Q: A glutamate, with its negative charge, sits in a loop between two strands of the target, a PqqD family protein from Rhodospirillales. The binder facing it is a nanobody, numbered sequentially along its chain.

The target sequence is MAAMDLDTVVAQCAGLVMADIGGNQKALMDVETGTYFVLNPLGADIWARLETPRRVADLCEELCTAYAVEREICRADTLAFLGRLQRDNLVRADHAQASQAA

The starting nanobody is QVQLQESGGGLVQAGGSLRLSCAASGRTSSIVGMAWFRQTPGKEREFVAAISWKKGLTLYADSVKGRLTISRGNAKNTVSLQMNVLKPDDTAVYYCAAIPSSSISGDMYWGQGTQVTVSS

Co-folded model of the target and the binder:
Amino acid sequence: MAAMDLDTVVAQCAGLVMADIGGNQKALMDVETGTYFVLNPLGADIWARLETPRRVADLCEELCTAYAVEREICRADTLAFLGRLQRDNLVRADHAQASQAA
Amino acid sequence: QVQLQESGGGLVQAGGSLRLSCAASGRTSSIVGMAWFRQTPGKEREFVAAISWKKGLTLYADSVKGRLTISRGNAKNTVSLQMNVLKPDDTAVYYCAAIPSSSISGDMYWGQGTQVTVSS
């Protein structure tokens, strides 16, 4: 399992189904294992932003703007959260050579 | 490689019931569960219910909980969606989906859809 950093491209894993369950929360189920997870409103927002693969740095910039959070705190919190999702097999890391070219 | 055929849609009065069915055929050995989605014109496809083959566990959208029930059909590789106390807001095209194992890269397999129309 590759370590996650700001240059990592993150994508939602296959084999998950998801439902809106009220309170701006989402329930996710891994259909093969039957395990399910609940994301709180912030986690559900982050999940929605991953409907297409995203570079972690780009995701962080959006979140910093949306929630008016200091950049280094936002980066640390976002990386920690994505790491938890990765450990639960909800997202995958893609260390493709995705550098930002202007 | 997996074909899905829905049946059971139609026109029904509000408060009525319908039972949708879906059968999967083809290369079904990698399928780990099935789901129902629905779509109204101009909106994105909405999750309705899913069932895991191995565990029999289910997940429902809040909007349908208690009224719609997903279950395995009696025939191999089939699922049903029992729809009770139908509301006009349930009017949509209902799509069956087959979910492949997460160890295999690939998208869900989709049926052609069956129209459900609930009149007031």
């Amino acid at each position: 399992m590759a370590a996650m950093d700001l240059d990592t491209v993150v994508a939602q894993c296959a084999g998950l189904v998801m439902a809106d369950i009220g309170g701006n929360q989402k329930a996710l189920m891994d259909v093969e294992t039957g395990t399910y997870f609940v994301l709180n409103p912030l986690g559900a927002d982050i999940w929605a932003r991953l409907e297409t693969p995203r570079r972690v740095a780009d995701l962080c910039e959006e979140l910093c703007t949306a929630y008016a959070v200091e950049r280094e705190i936002c980066r640390a919190d976002t990386l920690a959260f994505l790491g938890r999702l990765q450990r639960d097999n909800l997202v995958r890391a893609d260390h493709a050579q995705a550098s930002q070219a202007a | 490689q997996v074909q899905l055929q829905e049946s059971g849609g139609g026109l029904v009065q509000a408060g009525g019931s319908l039972r949708l069915s879906c059968a999967a055929s083809g290369r079904t050995s990698s399928i780990v569960g099935m789901a129902w989605f629905r779509q109204t014109p101009g909106k994105e496809r909405e999750f309705v219910a899913a069932i895991s083959w191995k565990k029999g566990l289910t997940l429902y959208a809040d909007s349908v909980k208690g009224r719609l029930t997903i279950s395995r059909g009696n025939a191999k590789n089939t699922v049903s969606l029992q729809m009770n106390v139908l509301k006009p807001d349930d009017t949509a095209v209902y799509y069956c989906a087959a979910i492949p194992s997460s160890s295999i890269s690939g998208d869900m397999y989709w049926g052609q859809g069956t129209q459900v129309t609930v009149s007031s």

How do they meet?

A: Every structure and every effect on binding here is computed, with no experiment behind it. That glutamate is the target's E32, and the binder's CDR3 hydrogen-bonds to it. CDR1 touches the same loop, while CDR2 and part of the framework cover the strand holding the target's V17, M18 and A19. Each candidate is compared with the incumbent, the best design so far, which at first is the starting nanobody.

Q: In CDR3, the binder's S101 hydrogen-bonds to the target's E32. What does S to T at position 101 do?

A: It is predicted to be neutral, so the incumbent stays. Threonine keeps a hydroxyl and makes the same bond. The binder's L57 gains contact with the target's M29 and T35, without evident benefit.

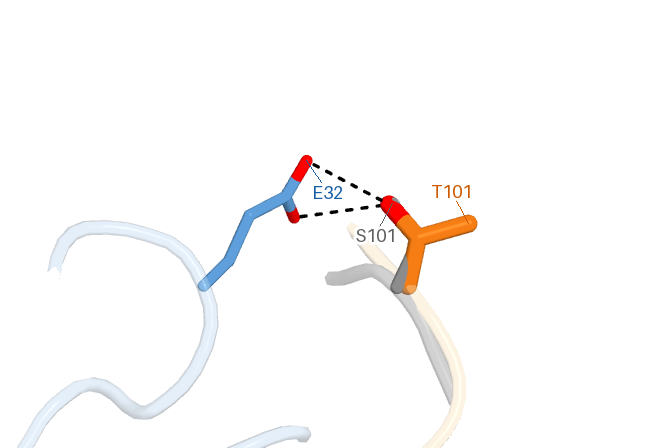
S to T at binder position 101 beside the target's E32, with the old side chain gray, the new one orange and target residues blue. Here and below, any dashes link polar atoms that lie close in one sampled model; the text counts only contacts that most of the models share.

Q: The binder's S52, in CDR2, touches the target's V31 and hydrogen-bonds to its backbone. What about S to Q at position 52?

A: The mutation is predicted to be strongly deleterious and is dropped. No reliable binding arrangement emerges. Glutamine is probably too long to bond with a backbone so close by.

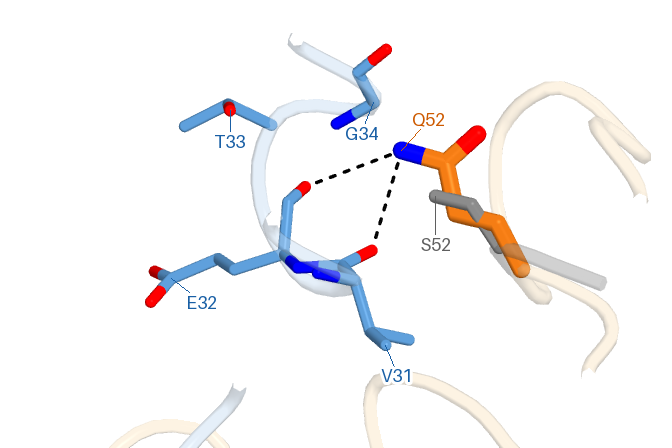
S to Q at binder position 52, with the target's V31, E32, T33 and G34.

Q: In CDR3, the binder's I99 rests against the target's G15, V17 and V31. How does I to Y at position 99 fare?

A: This candidate is predicted to be beneficial and becomes the incumbent. Tyrosine touches the same residues, and its flat ring may cover the glycine and valines more fully. Other contacts move too: the binder's K54 reaches the target's T33, and its L57 reaches M29 and T35. The binder's F47 leaves the target's M18, and its D62 loses both I21 and a backbone hydrogen bond with D20.

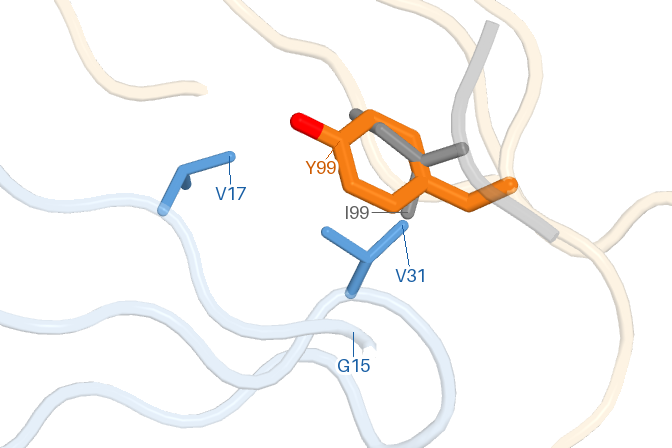
I to Y at binder position 99, with the target's G15, V17 and V31.

Q: With tyrosine on that patch, what follows from Y to R at position 99?

A: The predicted effect is severely deleterious, and the complex has no dependable structure. Arginine would bring a charge onto a nonpolar surface, which is likely costly. Tyrosine stays.

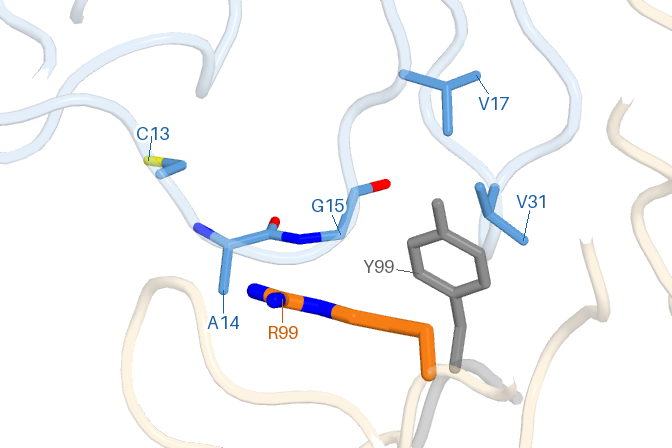
Y to R at binder position 99, laid onto the earlier design's pose, with the target's C13, A14, G15, V17 and V31.

Q: The binder's S101 still bonds to the target's E32. And S to E at position 101?

A: Neutral is the prediction, so serine is kept. The new glutamate only grazes the target's E32, and the hydrogen bond is gone. That bond apparently contributes little.

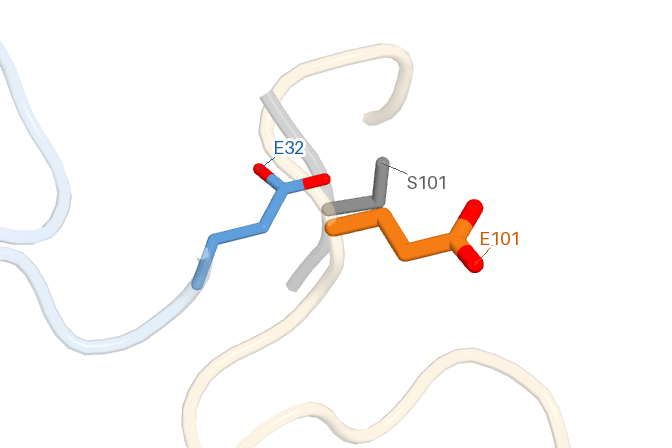
S to E at binder position 101, with the target's E32.

Q: In CDR1, the binder's V32 lies against the target's V31 and E32. What happens with V to A at position 32?

A: It is predicted to be highly deleterious and is discarded. The binder's placement becomes uncertain, perhaps because alanine is too short to support the target's loop.

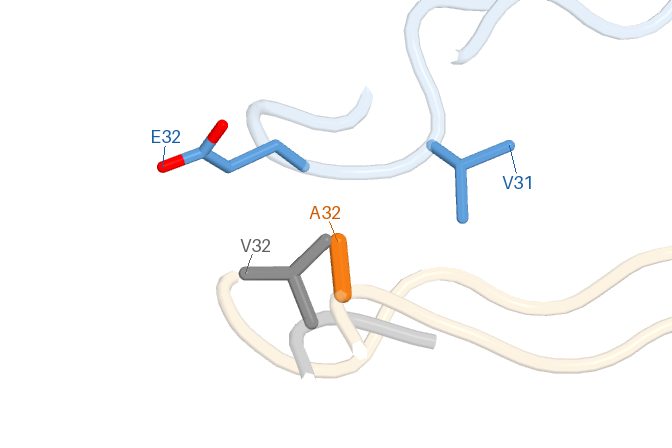
V to A at binder position 32, with the target's V31 and E32.

Q: The binder's A50, in CDR2, touches the target's V17. What of A to T at position 50?

A: Alanine stays, as the mutation is predicted to be strongly deleterious. No trustworthy pose is found. A branched, polar side chain may fit poorly in this nonpolar spot.

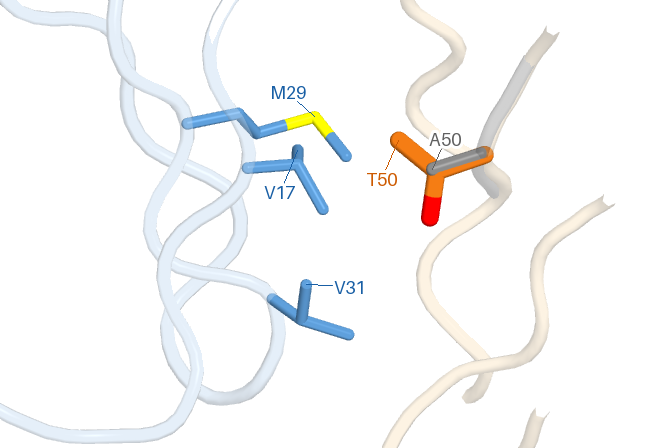
A to T at binder position 50, laid onto the earlier design's pose, with the target's V17, M29 and V31.

Q: The binder's L59, also in CDR2, contacts the target's V17, M18, A19, M29 and Y36. How does L to I at position 59 compare?

A: It is predicted to be sharply deleterious, leaving the pose unresolved, and is not kept. Isoleucine is equally large and similarly hydrophobic but branches closer to the backbone, so shape probably matters here.

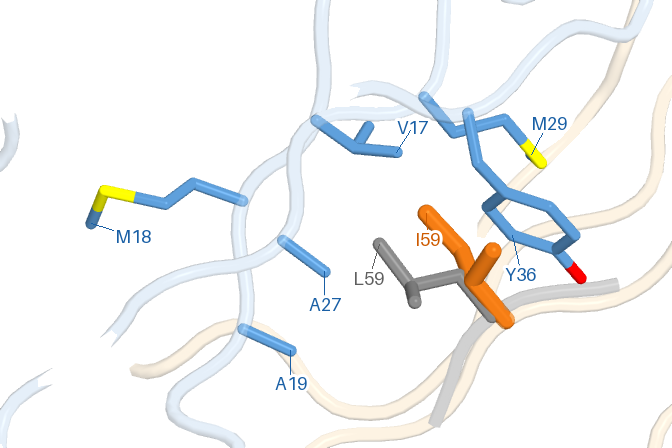
L to I at binder position 59, laid onto the earlier design's pose, with the target's V17, M18, A19, A27, M29 and Y36.

Q: In CDR3, the binder's S102 hydrogen-bonds to the target's E32 through both backbone and side chain. What does S to L at position 102 bring?

A: A large deleterious effect is predicted, and the incumbent stands. The binder cannot be placed with confidence. Leucine has no polar group for this acidic loop, which may be the reason.

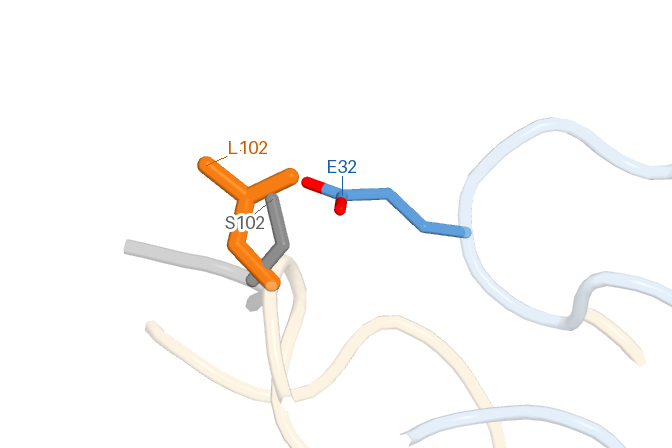
S to L at binder position 102, laid onto the earlier design's pose, with the target's E32.

Q: From the same serine and its bonds to E32, what about S to K at position 102?

A: Lysine is predicted to be beneficial and is carried forward alongside Y99. The backbone bond to the target's E32 survives, while the side chain trades its hydrogen bond for a salt bridge with the target's D30. Lysine's reach and positive charge seem well matched to the loop.

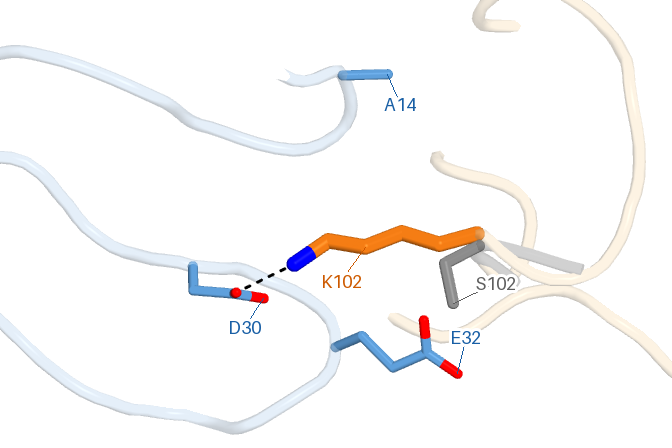
S to K at binder position 102, with the target's A14, D30 and E32.

Q: In CDR2, the binder's L57 leans on the target's M29, G34, T35 and Y36. What is the effect of L to S at position 57?

A: It is predicted to be beneficial, making this candidate the incumbent. Serine still touches the target's G34 and Y36 and hydrogen-bonds to the backbone of G34. The binder's S52 now bonds to that backbone too and its K55 touches that glycine, though its L59 loses the target's Y36. Glycine leaves its backbone accessible, and a small polar residue probably lets CDR2 settle closer.

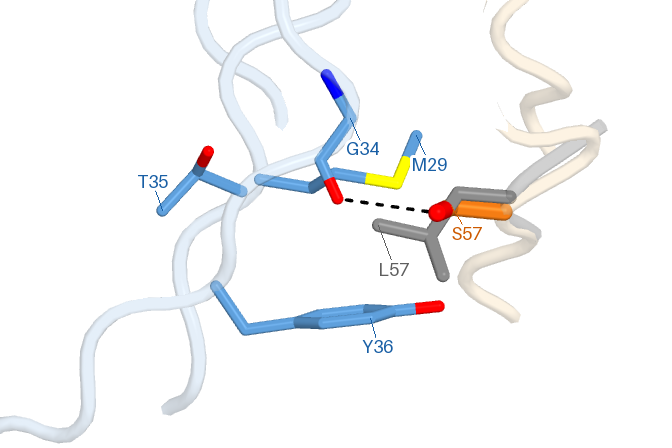
L to S at binder position 57, with the target's M29, G34, T35 and Y36.

Q: The binder's L59 now touches the target's V17, M18, A19 and M29. What about L to A at position 59?

A: The prediction is heavily deleterious, with no credible docked arrangement, so leucine remains. Alanine would likely leave a gap between the binder and the target's strands.

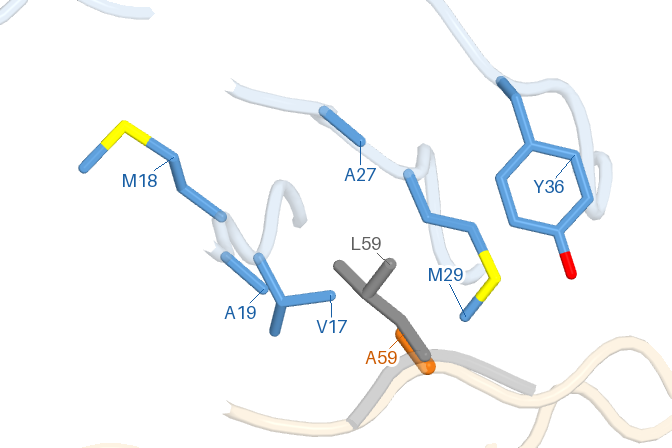
L to A at binder position 59, laid onto the earlier design's pose, with the target's V17, M18, A19, A27, M29 and Y36.

Q: With those same leucine contacts, how does L to I at position 59 fare now that the incumbent has S57 and K102?

A: Again it is predicted to be strongly deleterious and is dropped. This time the binder shifts: isoleucine meets the target's V31 and G34 instead, and the binder's A50 loses the target's V17. Leucine's particular shape appears to hold the interface in register.

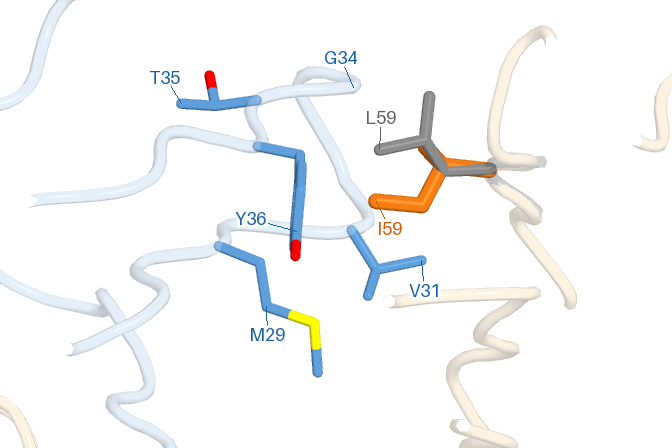
L to I at binder position 59, the old binder laid onto the new pose, with the target's M29, V31, G34, T35 and Y36.

Q: The binder's Y99 covers the target's G15, V17 and V31. What does Y to L at position 99 do?

A: This mutation is predicted to be very deleterious, so tyrosine is retained. The binder adopts a different pose, where leucine touches only the target's V17. Being hydrophobic is apparently not enough here.

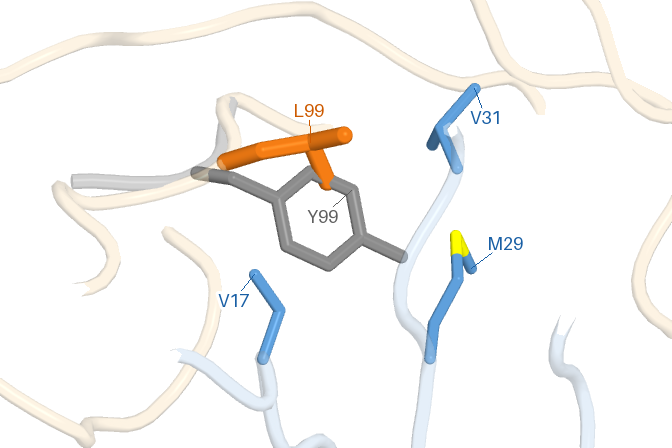
Y to L at binder position 99, the old binder laid onto the new pose, with the target's V17, M29 and V31.

Q: And V to I at position 32, where the binder's valine meets the target's V31 and E32?

A: It is predicted to be neutral, and valine stays. Isoleucine keeps the same partners. Given the alanine result, the position seems to need some nonpolar bulk but to gain nothing from a little more.

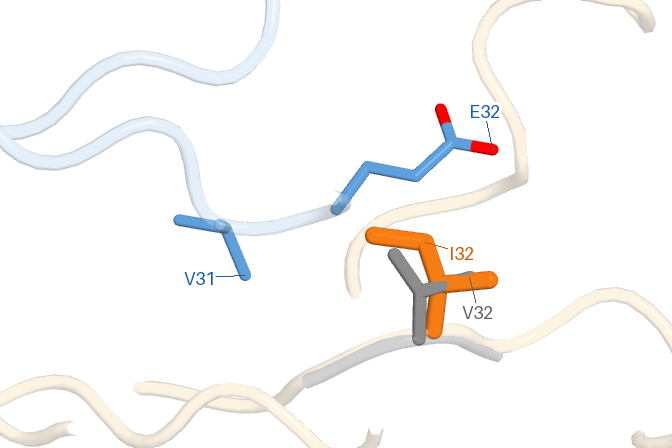
V to I at binder position 32, with the target's V31 and E32.

Q: What about Y to W at position 99, replacing the binder's tyrosine over the target's G15, V17 and V31?

A: Tryptophan is predicted to be strongly deleterious and is set aside. It touches the same residues, while the binder's K54 loses the target's T33. Those contacts hardly explain so large an effect, though the bigger ring may fit less comfortably.

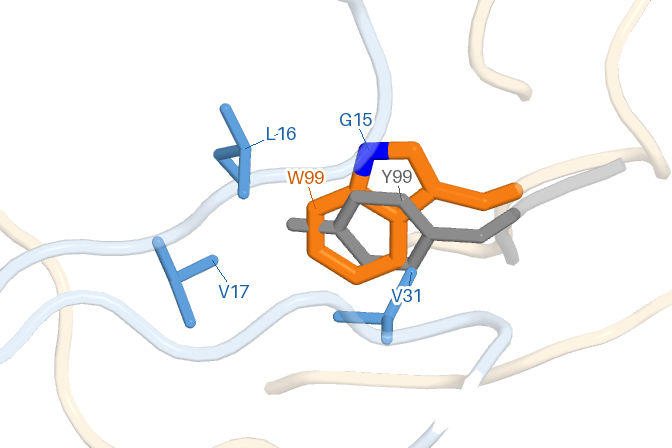
Y to W at binder position 99, with the target's G15, L16, V17 and V31.

Q: The binder's I51, in CDR2, only brushes the target's M29 and V31. What comes of I to P at position 51?

A: The candidate is predicted to be severely deleterious and is rejected. No convincing complex forms. Proline restricts the backbone and lacks an amide hydrogen, so it may distort the stretch carrying the binder's A50 and S52.

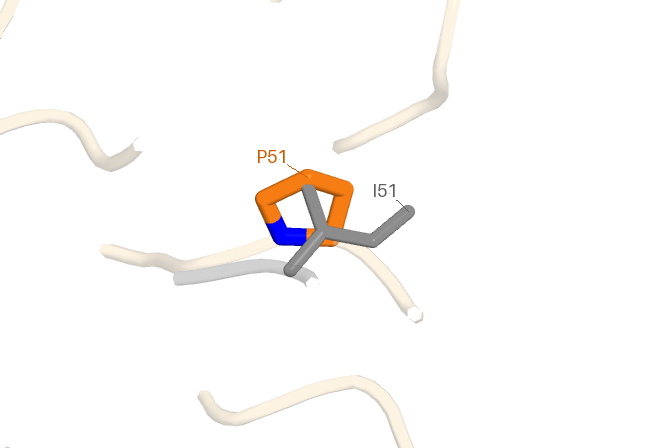
I to P at binder position 51, laid onto the earlier design's pose, with no target residue close enough to be drawn.

Q: The binder's A50 still touches the target's V17. What does A to T at position 50 do in the present incumbent?

A: As before, it is predicted to be strongly deleterious, and alanine stays. Here threonine keeps the V17 contact, and the binder's L59 regains the target's Y36. However, the binder's S52 loses its bond to the target's G34, and its K54 loses T33. The added bulk may nudge CDR2 out of place.

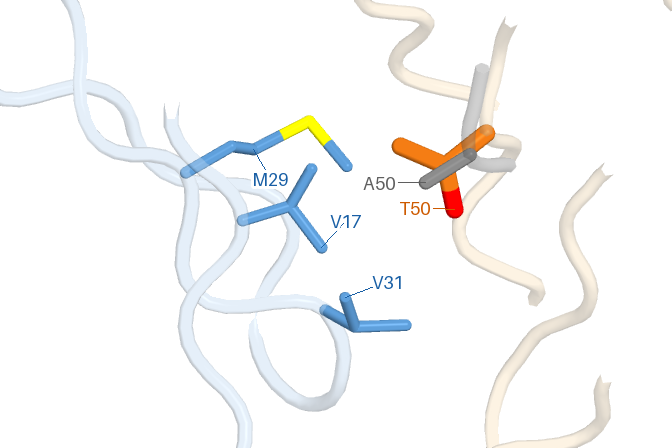
A to T at binder position 50, with the target's V17, M29 and V31.

Q: Which design is best overall?

A: It combines I to Y at position 99, S to K at position 102 and L to S at position 57. It is predicted to be far better than the starting nanobody, with a confidently modelled interface.

Its sequence is QVQLQESGGGLVQAGGSLRLSCAASGRTSSIVGMAWFRQTPGKEREFVAAISWKKGSTLYADSVKGRLTISRGNAKNTVSLQMNVLKPDDTAVYYCAAYPSKSISGDMYWGQGTQVTVSS

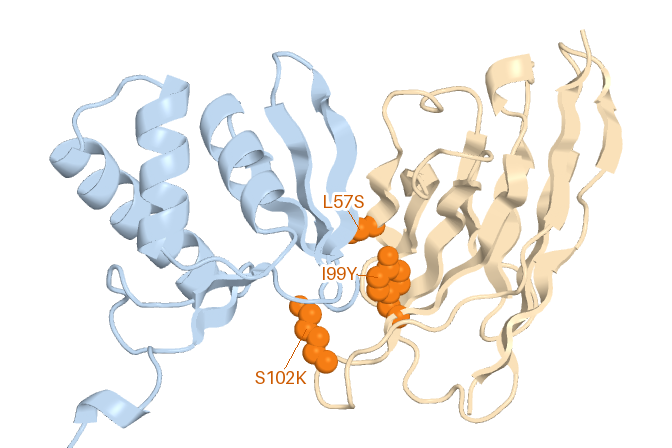
The whole final complex, with the target pale blue, the binder pale orange and the side chains that differ from the start as orange spheres.

Q: What does this target want from a binder?

A: The predictions favor closely fitted nonpolar contacts around the target's V17, M29 and V31. On the binder, that means tyrosine at 99, leucine at 59, a small alanine at 50, and valine or isoleucine at 32. Around that core they favor polar partners: serines at 52 and 57 for the backbone of the target's V31 and G34, and lysine at 102 to pair with the target's D30 while its backbone holds E32. Position 101 tolerates serine, threonine or glutamate.

They disfavor arginine, leucine or tryptophan at 99, isoleucine or alanine at 59, and alanine at 32. They also argue against threonine at 50, glutamine at 52, proline at 51 and leucine at 102. In the core, even a chemically similar side chain can be costly if its shape differs.